The binder covered a largely nonpolar patch of ribosomal protein eL30 from unclassified Candidatus Bathyarchaeota, formed by a short stretch of helix and the loops beside it. The binder was a 115-residue nanobody, numbered sequentially rather than by an antibody scheme. All structures and effects on binding were computed, not measured.

Target sequence: MDVDKAIATAVRTGKVMFGSNSALQSARTGRAKMIIVASNCPERIRKDIEYYCKLSKVPLLVYKGSSVDLAAVCGKPFLVAALTIRDPGDSDILKLAENNAEEIQGGAS

Starting nanobody: QVQLQESGGGLVQPGGSLRLSCAASGSISSILLMGWYRQPPGKQREWVATITNGGTLLYADSVKGRFAISRDNAKNTVYLQMNDLKPEDTAVYYCNAQQEFSKSWGQGTQVTVSS

In the starting model, Leu32 and Leu33 of CDR1 lay against target Val68, Phe78 and Leu79. Framework Trp47 and CDR2 Thr50 met target Pro77, while Thr52, Thr56 and Leu58 of CDR2 touched target Val68, Ala72 and Gly75, respectively. In CDR3, Gln98 hydrogen-bonded to the backbone of target Pro77, and Phe101 rested on target Pro42. All mutations were in the binder, and each candidate was compared with the parent sequence, the best design up to that point.

Against the parent sequence, p.Thr52Tyr/p.Phe101Ala was predicted to be about equivalent. Tyr52 extended the contact with target Val68 to Ala71 and Ala72 and hydrogen-bonded to the Lys76 backbone. However, Ala101 no longer reached target Pro42, and Thr56 lost target Ala72. Gains and losses may have cancelled, and the parent was kept.

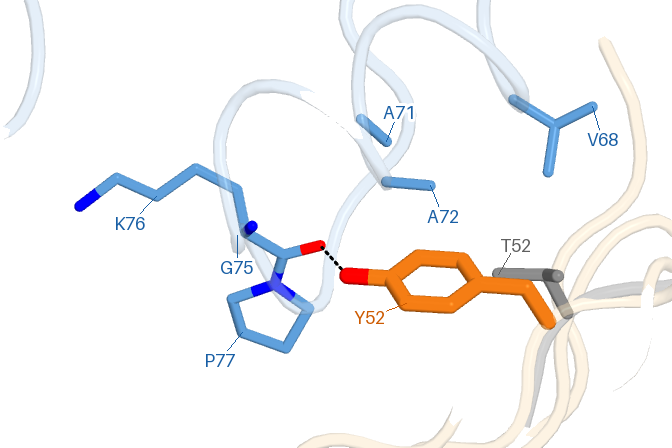
The p.Thr52Tyr site is shown with the old side chain in gray, the new one in orange and target residues, including Val68, Ala71, Ala72 and Lys76, in blue. Each close-up shows one of several predicted models, with close polar atoms joined by dashes; the discussion ignores those that don't recur across predictions.

With p.Leu33Tyr/p.Leu58Ala in place, the nanobody was expected to bind far more loosely. It could not be positioned reliably, so its new contacts were unknown. Tyrosine may have crowded the place of Leu33 against target Phe78 and Leu79, or alanine may have been too short to reach target Gly75.

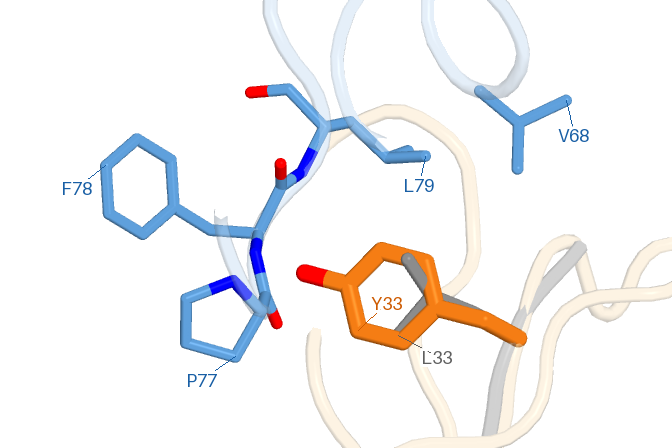
The p.Leu33Tyr variant is overlaid on the parent pose near target Val68, Pro77, Phe78 and Leu79.

Were p.Ser30Gly/p.Lys103Glu adopted, the target was predicted to be held more weakly. Neither position, in CDR1 and CDR3 respectively, made lasting contact with the target before or after, so contacts did not explain the decline.

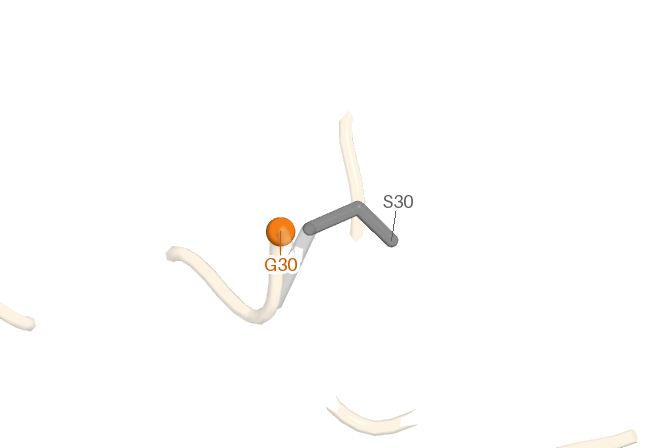
The p.Ser30Gly site is shown, with no target residue near enough to draw.

The predicted affinity of p.Leu33Tyr/p.Phe101Ala marked a steep decline from the parent sequence, and no dependable binding geometry emerged. Because p.Phe101Ala had already appeared in a neutral candidate, suspicion fell on the bulky, polar tyrosine facing target Phe78 and Leu79.

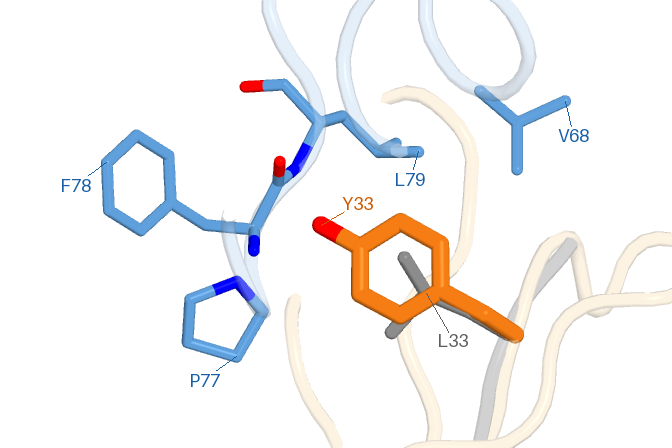
The p.Leu33Tyr side chain is superimposed on the parent complex beside target Phe78 and Leu79.

Checked in silico, p.Thr50Ser/p.Asn53Lys/p.Thr56Tyr/p.Phe101Val looked like a major downgrade. It shrank the side chains facing target Pro77 and Pro42, put a ring opposite Ala72 and added a charge near Val68, which CDR2 Asn53 had only grazed. Its placement was uncertain, and no single cause could be separated.

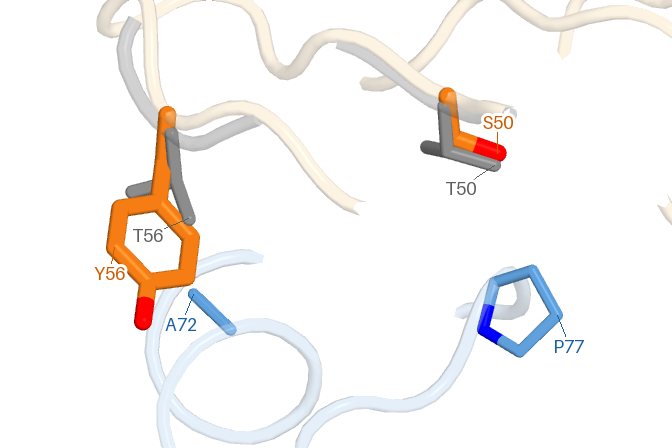
The p.Thr50Ser and p.Thr56Tyr mutations are overlaid on the parent pose with target Pro77 and Ala72.

According to the model, p.Leu32Ser/p.Thr50Glu/p.Asn53Asp/p.Thr56Ser likely diminished binding greatly. It too lacked a trustworthy pose. Serine removed the leucine that had covered target Val68 and Leu79, and acidic groups arrived near target Pro77 and Val68, which plausibly made the binder too polar for this surface.

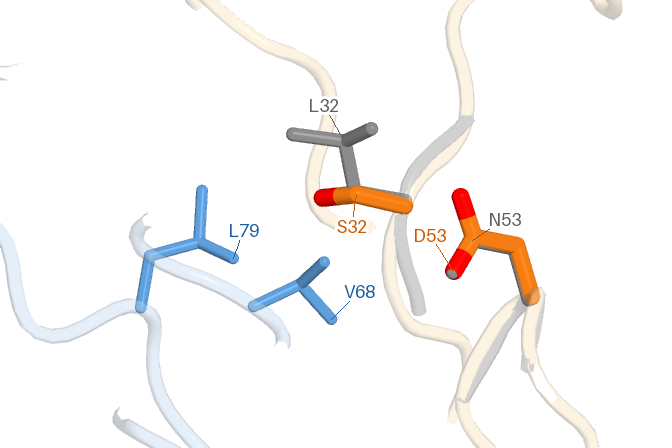
The p.Leu32Ser and p.Asn53Asp mutations are placed on the parent pose near target Val68 and Leu79.

Relative to the parent sequence, p.Gln99Tyr/p.Phe101Leu was computed to be much weaker. Tyr99, like the CDR3 glutamine before it, only brushed target Leu79, and Leu101 kept little of the contact with target Pro42. Gln98 gained target Leu79 while Thr50 lost target Pro77. These modest shifts did not fully account for so large a drop.

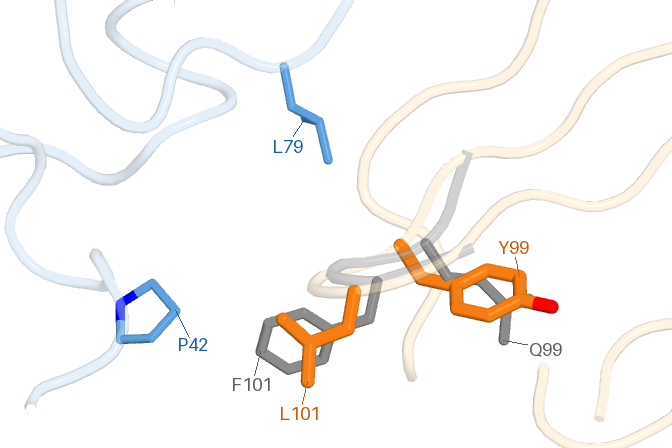
The p.Phe101Leu and p.Gln99Tyr sites are shown with target Pro42 and Leu79.

Once p.Leu32Val/p.Thr56Leu was introduced, the modelled binding became far looser, with no well-defined arrangement. Both new residues were hydrophobic, which suggested that shape also mattered: valine may have been too short to span target Val68 and Leu79, or leucine too large opposite target Ala72.

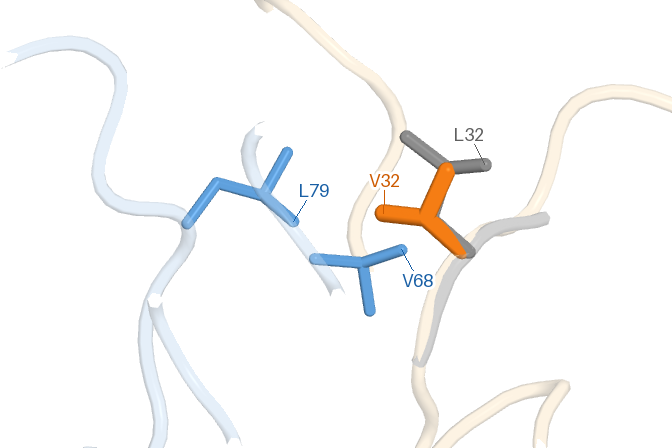
The p.Leu32Val variant is laid over the parent pose beside target Val68 and Leu79.

Adopting p.Leu33Trp/p.Glu100His was predicted to leave the target much more weakly held. The complex could not be modelled with confidence. The indole may have been too large for the space at target Phe78 and Leu79, although the loss of CDR3 Glu100, then in marginal contact with target Asn40 and Leu79, could also have contributed.

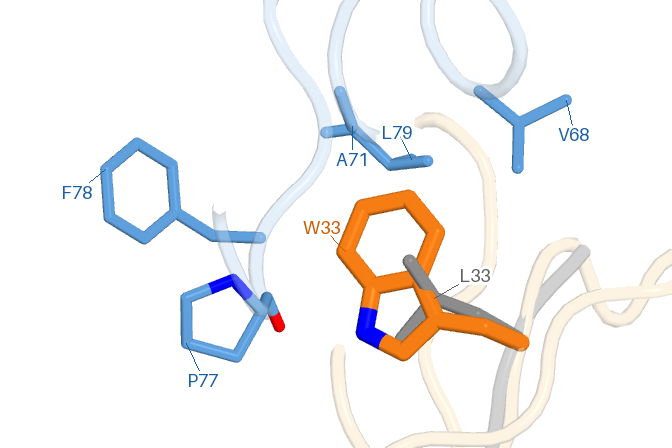
The p.Leu33Trp variant is overlaid on the parent pose among target Val68, Ala71, Pro77, Phe78 and Leu79.

For p.Leu32Phe/p.Leu33Tyr/p.Thr52Ser/p.Leu58Val, computed affinity fell sharply from that of the parent sequence. No reliable pose was found. Adjacent rings may have overfilled the region around target Leu79, while the smaller CDR2 residues offered less surface to target Val68 and Gly75.

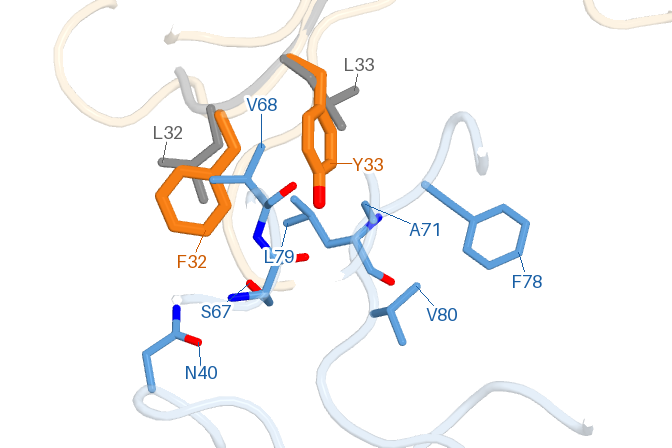
The p.Leu33Tyr and p.Leu32Phe mutations are superimposed on the parent complex near target Val68, Phe78 and Leu79.

In silico, p.Leu33Met/p.Gln98Lys looked like an upgrade, and it became the parent sequence. Met33 kept target Phe78 and Leu79 and added Val68 and Pro77, probably because its flexible, unbranched chain could follow the surface. Lys98 preserved the hydrogen bond to the target Pro77 backbone and also lay against Phe78. The contacts of Thr50 with target Pro77 and of Phe101 with target Pro42 faded. The gain could not be divided between the mutations.

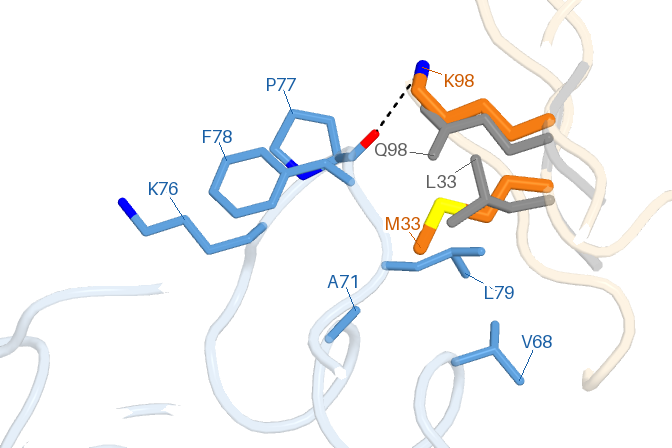
The p.Leu33Met and p.Gln98Lys sites are shown with target Val68, Pro77, Phe78 and Leu79.

The model indicated that p.Thr56Ala/p.Glu100Ala likely reduced binding severely. The truncations removed the threonine against target Ala72 and the carboxylate near target Asn40. With the binder's position unresolved, either loss could have been responsible.

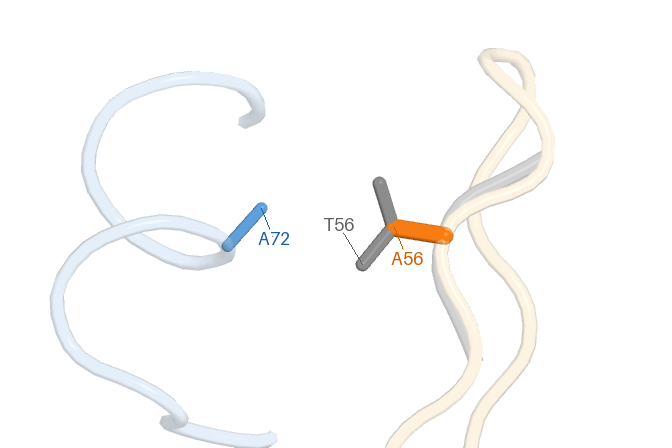
The p.Thr56Ala variant is placed on the parent pose opposite target Ala72.

Compared with the parent sequence, p.Ser30Gly/p.Asn53Ser/p.Phe101Tyr/p.Lys103Glu was predicted to be stronger, and all its mutations were carried forward. Contacts offered no explanation: Ser53 and Tyr101 skimmed target Val68 and Pro42 as their predecessors had, and Gly30 and Glu103 stayed clear of the target. The latter pair had been unfavorable earlier, so the accompanying mutations or the altered background presumably mattered.

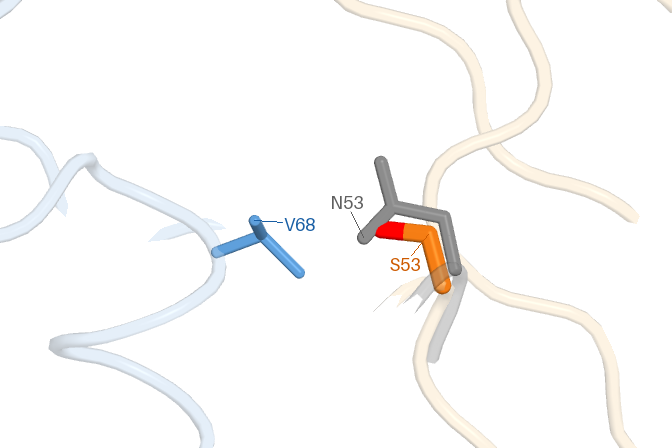
The p.Asn53Ser site is shown beside target Val68.

With p.Leu32Ile/p.Leu58Phe, the nanobody was expected to bind much more loosely, and its orientation became uncertain. Isoleucine branches closer to the backbone than leucine and may have fitted target Val68 and Leu79 poorly. Alternatively, phenylalanine may have crowded the target loop at Gly75.

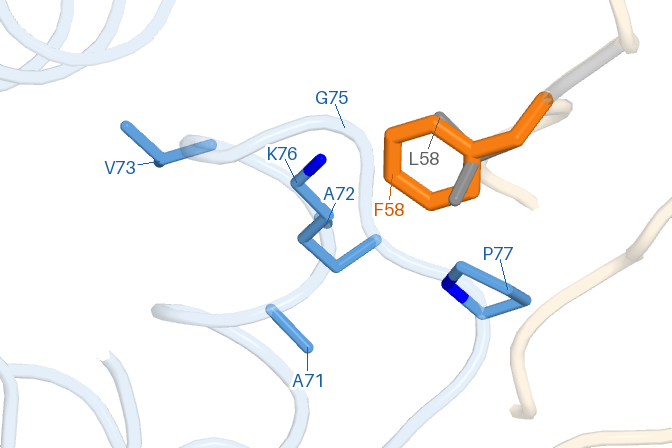
The p.Leu58Phe variant is overlaid on the parent pose near target Ala72, Gly75, Lys76 and Pro77.

Had p.Met33Phe/p.Thr50Phe been adopted, the predicted hold on the target would have been far weaker. Yet Phe33 kept all the methionine's contacts and added target Ala71, and Phe50 pressed against target Pro77, which threonine had only grazed. More contact was thus no guarantee of improvement, perhaps because neighboring rings strained the fit.

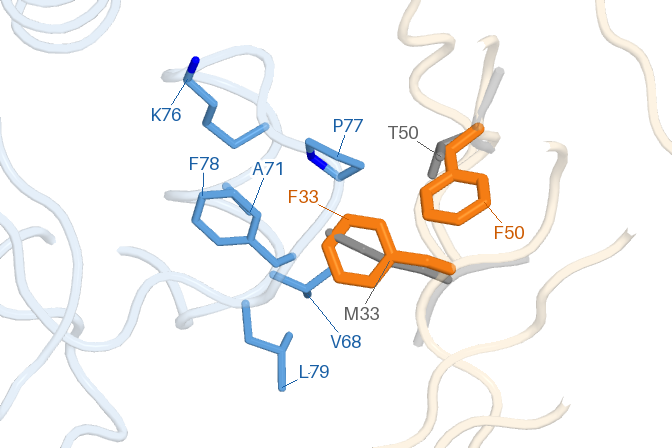
The p.Met33Phe and p.Thr50Phe sites are shown with target Val68, Ala71, Pro77, Phe78 and Leu79.

The computed affinity of p.Thr52Leu/p.Gln99Glu was an improvement, and this candidate became the parent sequence. Leu52 covered target Ala71 and Ala72 as well as Val68, a nonpolar helix face suited to an aliphatic side chain. Glu99 remained at the fringe of target Leu79, but neighboring Glu100 gained hydrogen bonds to target Asn40 and Ser67. Either effect may have helped.

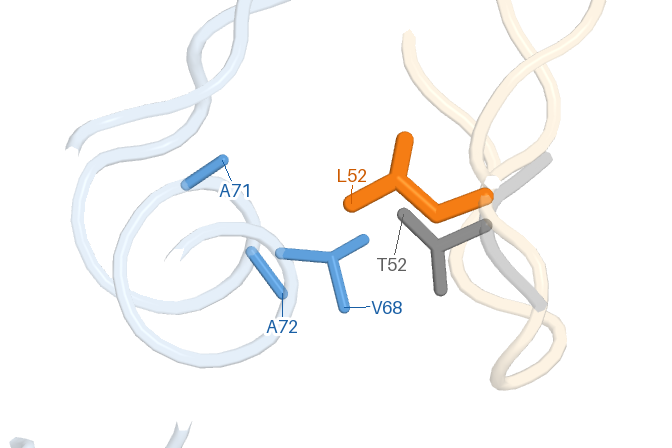
The p.Thr52Leu site is shown against target Val68, Ala71 and Ala72.

On computational assessment, p.Leu32Gly/p.Tyr101Asp appeared to be a large downgrade. Gly32 retained only a trace of contact with target Val68 and Leu79, and Met33 also lost target Val68. Asp101 gave up the light contacts with target Asn40 and Pro42. Removing the leucine probably left a gap in the hydrophobic center.

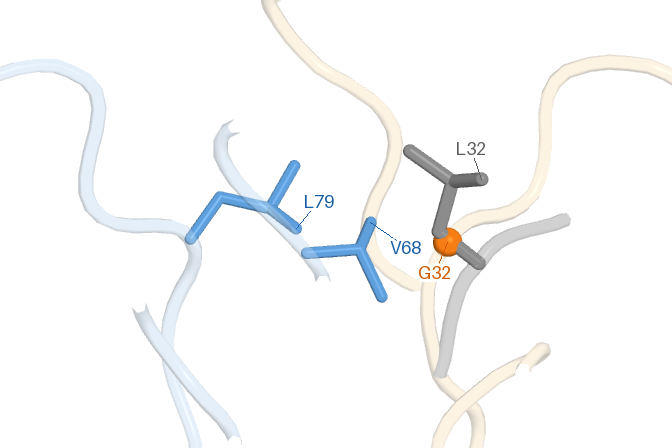
The p.Leu32Gly site is shown with target Val68 and Leu79.

The model suggested that p.Gly30Ser/p.Met33Leu/p.Leu52Thr/p.Tyr101Gly likely weakened binding. Leu33 lost target Pro77, and Thr52 lost target Ala71 and scarcely reached Val68 and Ala72. Gly101 and Ser30 made no lasting target contact. The result was consistent with a benefit from Met33 and Leu52, although it isolated neither.

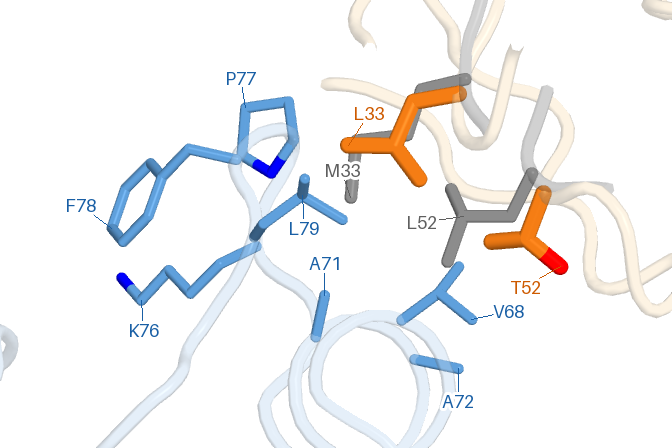
The p.Met33Leu and p.Leu52Thr sites are shown with target Val68, Ala71, Ala72, Pro77, Phe78 and Leu79.

The best design overall therefore carried p.Ser30Gly/p.Leu33Met/p.Thr52Leu/p.Asn53Ser/p.Gln98Lys/p.Gln99Glu/p.Phe101Tyr/p.Lys103Glu. It was predicted to bind far better than the starting nanobody, and its interface was modelled with confidence.

Final nanobody: QVQLQESGGGLVQPGGSLRLSCAASGSISGILMMGWYRQPPGKQREWVATILSGGTLLYADSVKGRFAISRDNAKNTVYLQMNDLKPEDTAVYYCNAKEEYSESWGQGTQVTVSS

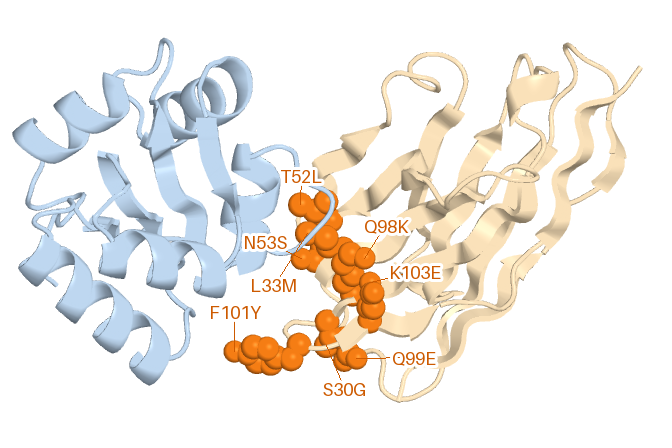
The final complex is shown with the target in pale blue, the binder in pale orange and side chains differing from the start as orange spheres.

On this target, the predictions favored a core of aliphatic binder side chains: leucine at 32 across target Val68 and Leu79, methionine at 33 reaching Val68 and Pro77 through Leu79, and leucine at 52 along the helix at Val68, Ala71 and Ala72. Around this core, the binder's Trp47 and Thr50 met target Pro77, Thr56 met Ala72, Leu58 met Gly75 and Lys76, and Lys98 lay along Phe78. Glu100 supplied hydrogen bonds to target Asn40 and Ser67 at the polar edge. The predictions argued against aromatic rings at binder position 33 and against replacing Leu32, Thr50, Thr56, Leu58 or Glu100, since every candidate that did so fared far worse, although each of those mutations was tested only in combination with others.